Client: Which surface of the target does this minibinder cover? The target is a phosphopantetheine-binding protein from Actinomycetes, possibly a single domain of it: MSVSTDELITEITGIVAEELGVSTEAVSPDADLRAVEGADSVKVLRVIARIERAHDVELEDEEVFGASTVREVAEVLQRALAETAAV

The starting binder has 70 residues: SMEEIRALEAILRQAQDARAMANDLLRPLEARPGSLSPEEREVYEDLKKVRAAIERYMPMVRQKIREEMQ

Modelled complex:
Amino acid sequence: MSVSTDELITEITGIVAEELGVSTEAVSPDADLRAVEGADSVKVLRVIARIERAHDVELEDEEVFGASTVREVAEVLQRALAETAAV
Amino acid sequence: SMEEIRALEAILRQAQDARAMANDLLRPLEARPGSLSPEEREVYEDLKKVRAAIERYMPMVRQKIREEMQ
């Protein structure tokens, strides 16, 4: 059983909203995370660390730094989860 | 292009600021590693990962600037 990208987007949106102190409506899946109110690079990277812990995965640095949106983070996470499920 | 170089330089400055912020947040936790609560331990481990990622990222950005200037 795989997790859909939409389910991951919903989860990650919630984590981002919590970390940045904004409502989930303020976090568009296709908008630049660093443009969201209250964002900075440390907070975005902490979101990534929280996701890695929640799913027990390690995301590749280049993929993480290259991801600008919640959708892009969800795609990186989905690939990492697919590798874990294939084991 | 000069536009790409300026954007990369802005990213590098942001990474430098993020590193400084991470160090400021880590400093009090590093002062007492044996007495951290489980919640404090989690934050400590998260911030160490953040700092390490920033430190790996900065040379990648510097290299992209050098390549763009060639």

Consultant: It covers a mostly helical surface, where the target's hydrophobic V42, L45 and F65 lie alongside basic R46 and R53 and acidic D61 and E62. The binder's second helix supplies most of the contact, with some help from the first. All structures and changes in binding described here are computed, and none is measured.

Client: What does D46W do in the binder's second helix?

Consultant: It is predicted to destabilize the complex relative to the template, meaning the best design so far. The binder's D46 rests against target A49 and forms a salt bridge with target R53. Tryptophan cannot keep that charge pairing, which may explain the loss, though the variant has no reliable pose.

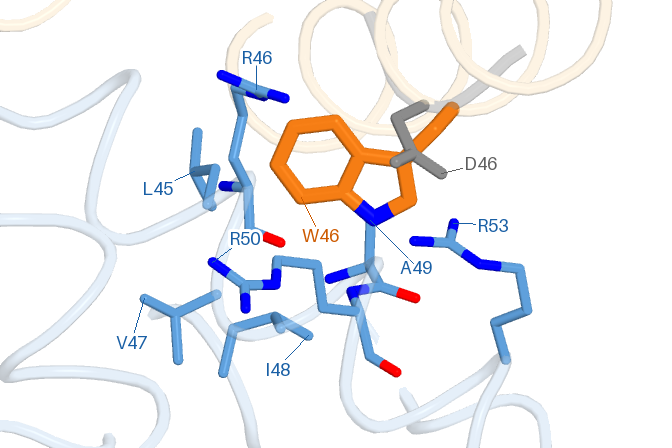
D46W on the template's pose near target R46, A49 and R53, with the old side chain gray, the new one orange and target residues blue. Each close-up shows one of several predicted models, with close polar atoms joined by dashes; the description keeps to bonds found in a majority of the models.

Client: And V50Q, one turn along?

Consultant: That variant is a poorer predicted binder. The binder's V50 nestles among target V42, L45 and R46. Glutamine's placement is uncertain, but its polar amide probably suits this largely nonpolar patch less well.

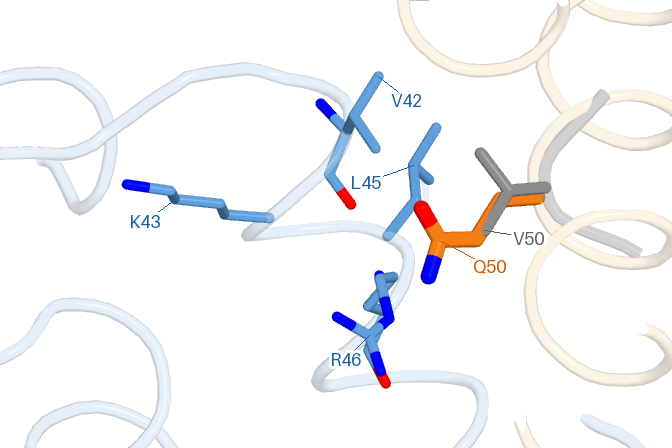
V50Q on the template's pose, with target V42, L45 and R46.

Client: How does K49Y fare?

Consultant: It comes out behind in the prediction. The binder's K49, also on the second helix, makes no consistent contact with the target, and the variant cannot be placed reliably, so contacts do not explain this result.

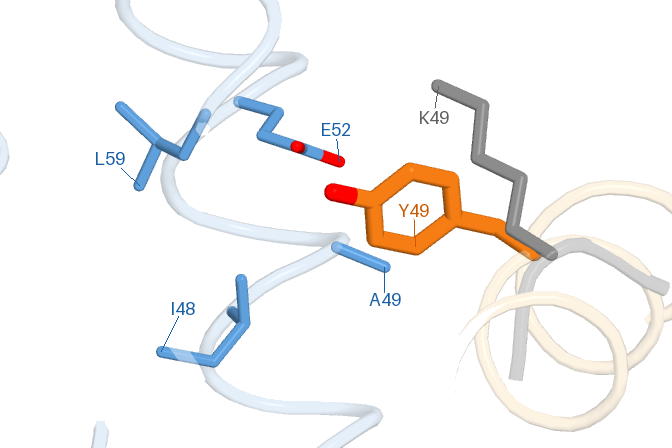
K49Y on the template's pose, near target I48, A49, E52 and L59.

Client: What about A22L with L25V, in the first helix?

Consultant: Together they are predicted to be deleterious. Both original residues only graze target V42. With no dependable model of the new complex, neither change can be singled out.

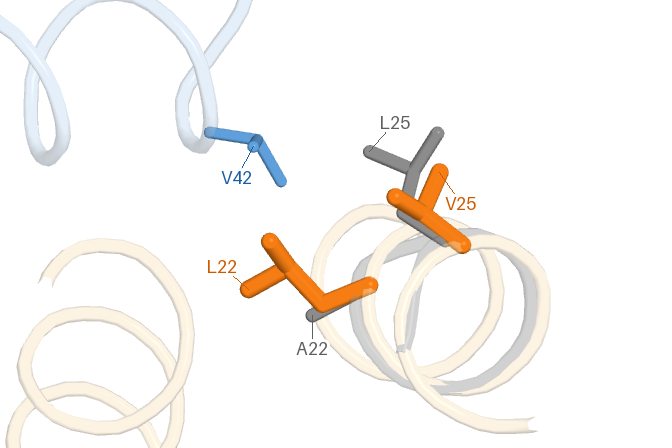
A22L and L25V on the template's pose, beside target V42.

Client: Suppose A22V is paired with V50A?

Consultant: The pair scores below the template in the prediction. Alanine would fill less of the space that the binder's V50 occupies against target V42, L45 and R46. However, the pose is unresolved, and the change to binder A22, at the fringe of target V42, may also contribute.

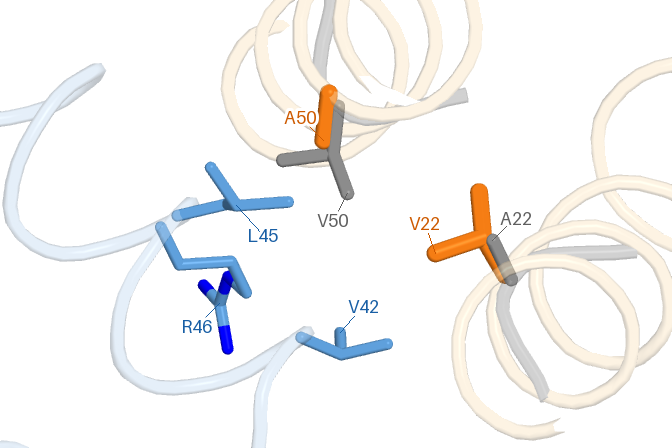
V50A and A22V on the template's pose, with target V42, L45 and R46.

Client: What happens with E42Y?

Consultant: It is predicted to destabilize the complex. E42, early in the binder's second helix, lies against target R53 and forms a salt bridge with it. Where tyrosine would settle is unclear, but it presumably cannot replace a well-placed negative charge.

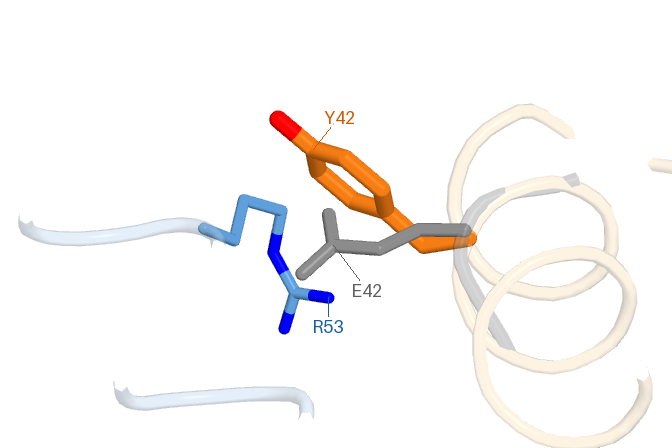
E42Y on the template's pose, beside target R53.

Client: And I11K, in the first helix?

Consultant: This variant is a better predicted binder and becomes the template. Neither isoleucine nor lysine contacts the target steadily here. Elsewhere, binder I54 gains contact with target F65, and binder K64 gains a salt bridge with target E62. The benefit may therefore be indirect, although the contacts do not show how it arises.

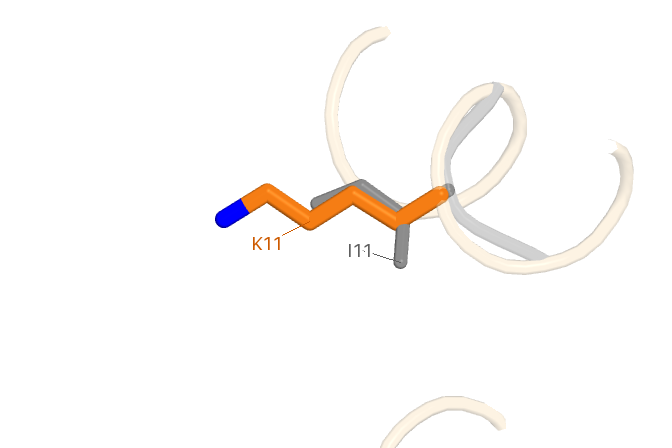
I11K with the old binder laid onto the new pose, and no target residue close enough to draw.

Client: With K11 in place, what does R56Y do?

Consultant: It comes out far behind in the prediction. R56, on the binder's second helix, forms a salt bridge with target D61. The variant yields no trustworthy pose, but losing the positive charge opposite that aspartate is a plausible cause.

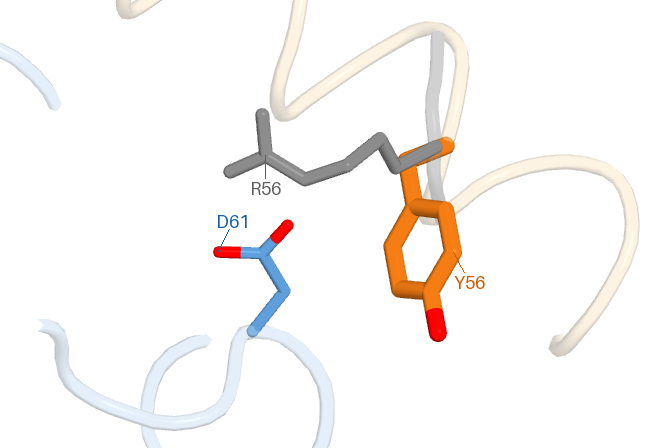
R56Y beside target D61.

Client: How about Y57L, next door?

Consultant: It is predicted to be deleterious. Leucine still touches target F65, as tyrosine does, while binder K11 gains contact with that ring and binder I54 loses it. A broad aromatic side chain may simply fit against phenylalanine better than a smaller, branched one.

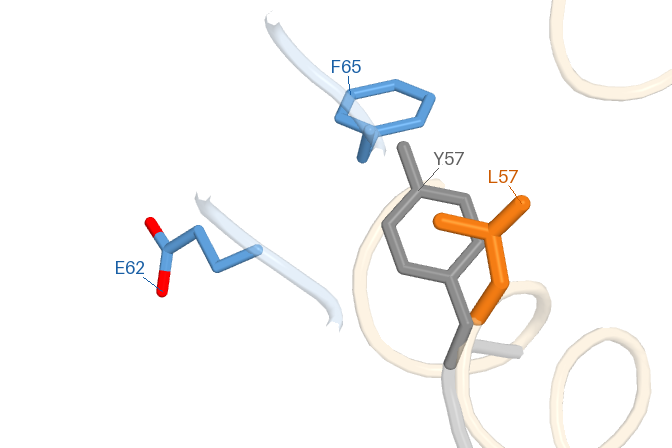
Y57L with target E62 and F65.

Client: What does the charge reversal D46K give?

Consultant: A much poorer predicted binder. In this template, the binder's D46 lies against target R46 and forms salt bridges with both it and target R53. The new arrangement is uncertain, but lysine would likely be repelled by those arginines. Taken with D46W, this suggests that the negative charge matters.

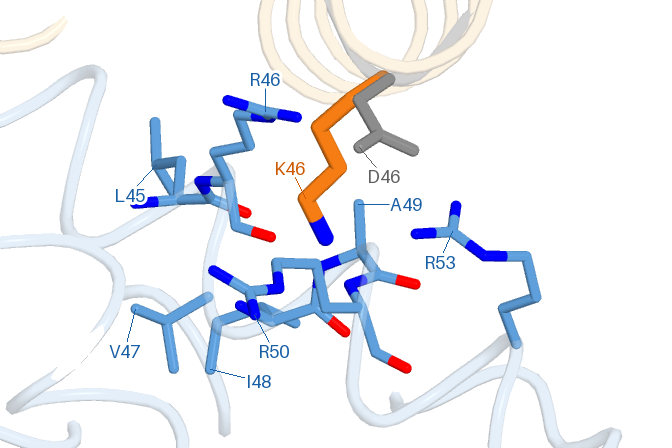
D46K on the template's pose, near target R46, A49, R50 and R53.

Client: And V50F combined with R56M?

Consultant: They are predicted to destabilize the complex greatly, and no reliable pose emerges. Phenylalanine may crowd target L45 and R46, where the valine sits, while methionine cannot keep the arginine's salt bridge to target D61. Either change, or both, could be responsible.

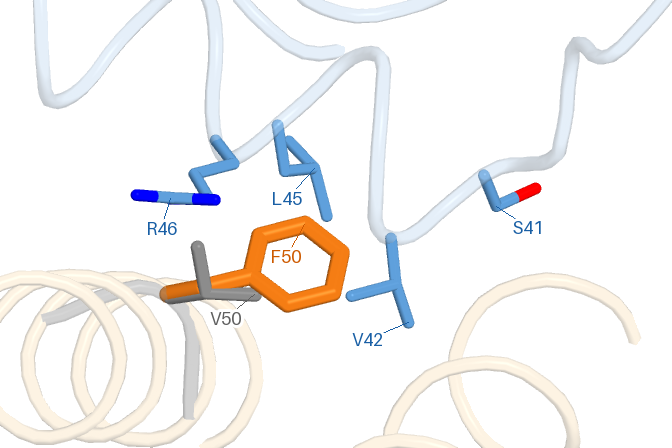
V50F on the template's pose, with target S41, V42, L45 and R46.

Client: What comes of E42D?

Consultant: It scores below the template in the prediction. Aspartate keeps the charge but is one carbon shorter, and it only brushes target R53, losing the glutamate's salt bridge. Alongside E42Y, this suggests that the position needs both charge and reach.

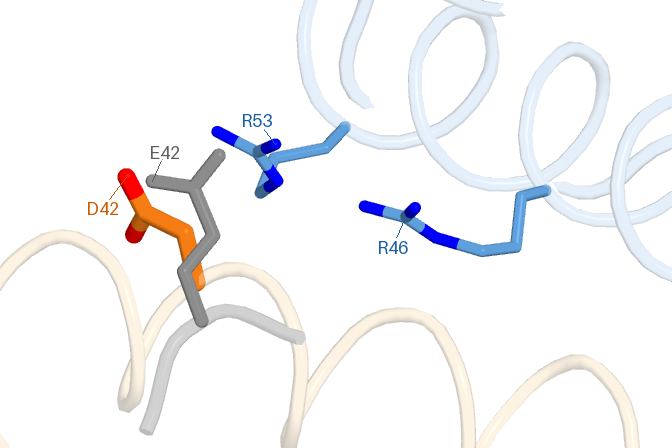
E42D with target R46 and R53.

Client: What about the neighboring V43Y?

Consultant: It comes out far ahead in the prediction and joins I11K in the template. Both valine and tyrosine lie against target R46, so the partner is unchanged. A tyrosine ring offers arginine a broader face and can interact favorably with its positive charge. That may explain the gain, although the contacts alone do not establish it.

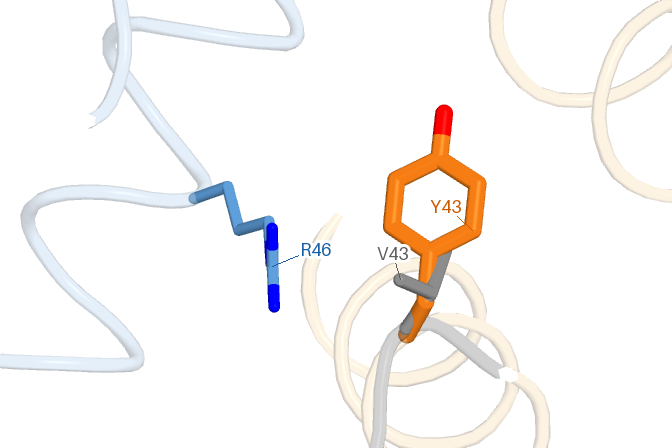
V43Y beside target R46.

Client: How do Q14E and M21H fare together, in the first helix?

Consultant: They are predicted to stabilize the complex, and both carry forward. The binder's Q14 has no steady partner, whereas E14 forms a salt bridge with target R34. Binder M21 touches target V42 and the loop residue D40, while H21 retains only V42. The new charge pair is an appealing explanation, but no variant separates the two changes.

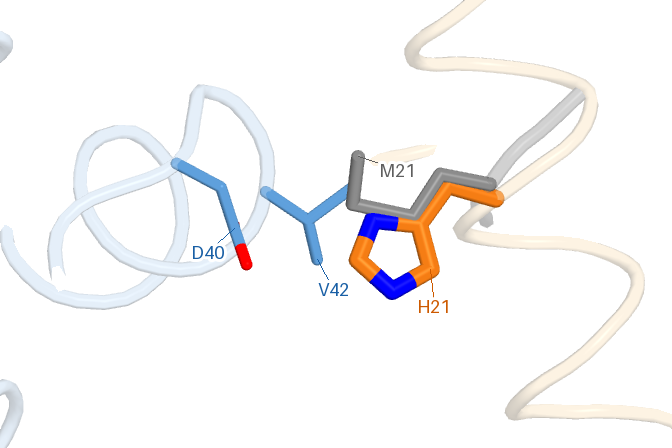
M21H with target D40 and V42.

Client: On that template, what does V50L do?

Consultant: It is predicted to be strongly deleterious. Leucine keeps the valine's contacts with target L45 and R46 but loses target V42. Other contacts appear: binder H21 meets target D40, binder L25 meets target V42, and binder E42 forms a salt bridge with target R46. The longer side chain may shift the fit, and the added contacts evidently do not compensate.

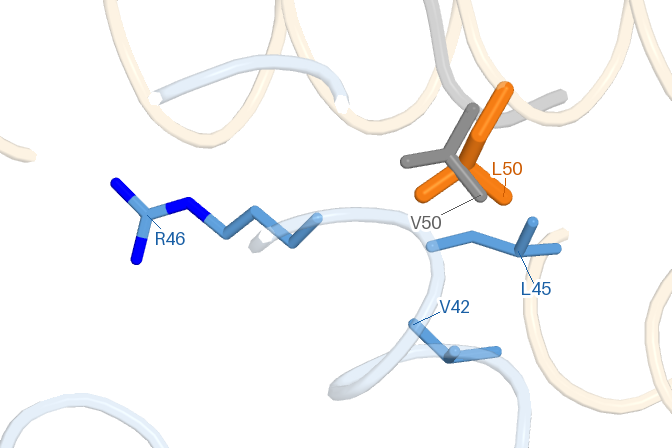
V50L with target V42, L45 and R46.

Client: And Y57L in this newer background?

Consultant: It is again a poorer predicted binder. Leucine retains target F65 and also reaches target D61. Binder K11 and V61 gain contact with F65, binder A53 loses it, and binder M60 picks up D61. The same outcome on two templates supports a preference for the aromatic ring, even when leucine brings new contacts.

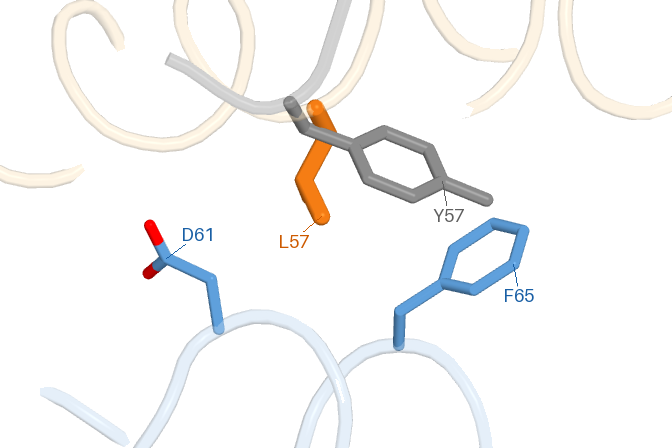
Y57L with target D61 and F65.

Client: Which design is best overall?

Consultant: The one carrying I11K, Q14E, M21H and V43Y. It is a far better predicted binder than the start, with a confidently modelled interface: SMEEIRALEAKLREAQDARAHANDLLRPLEARPGSLSPEEREYYEDLKKVRAAIERYMPMVRQKIREEMQ

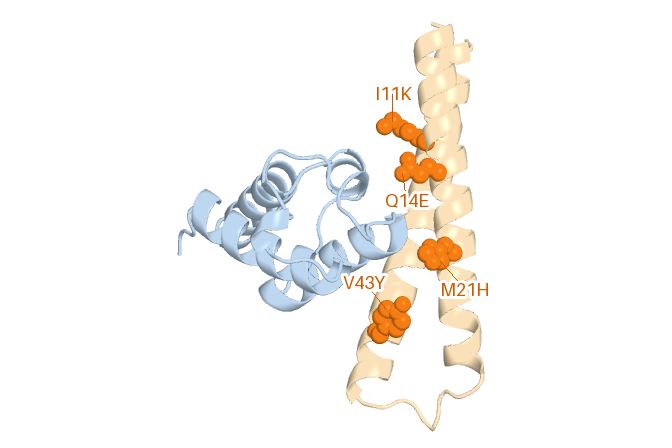
The whole final complex, with the target pale blue, the binder pale orange and side chains that differ from the start as orange spheres.

Client: So what does this target want from a binder?

Consultant: The predictions favor a helix with a closely fitted nonpolar middle and complementary charges on either side. In the middle, the binder's compact V50 fits target V42, L45 and R46. Binder I54 meets target L45, while binder A53 and aromatic Y57 cover target F65.

Toward one end, the target's arginines favor acids and a ring: binder E42 reaches R53, D46 pairs with R46 and R53, and Y43 lies against R46. Toward the other, the target's acids are met by positive charges, with binder R56 opposite D61 and binder K64 opposite E62, which binder M60 also touches. On the first helix, the predictions favor K11, along with E14 and H21 taken as a pair.

They argue against removing or reversing the charges at binder positions 42, 46 and 56, shortening E42, putting a larger or polar residue at position 50, and trading Y57 for leucine.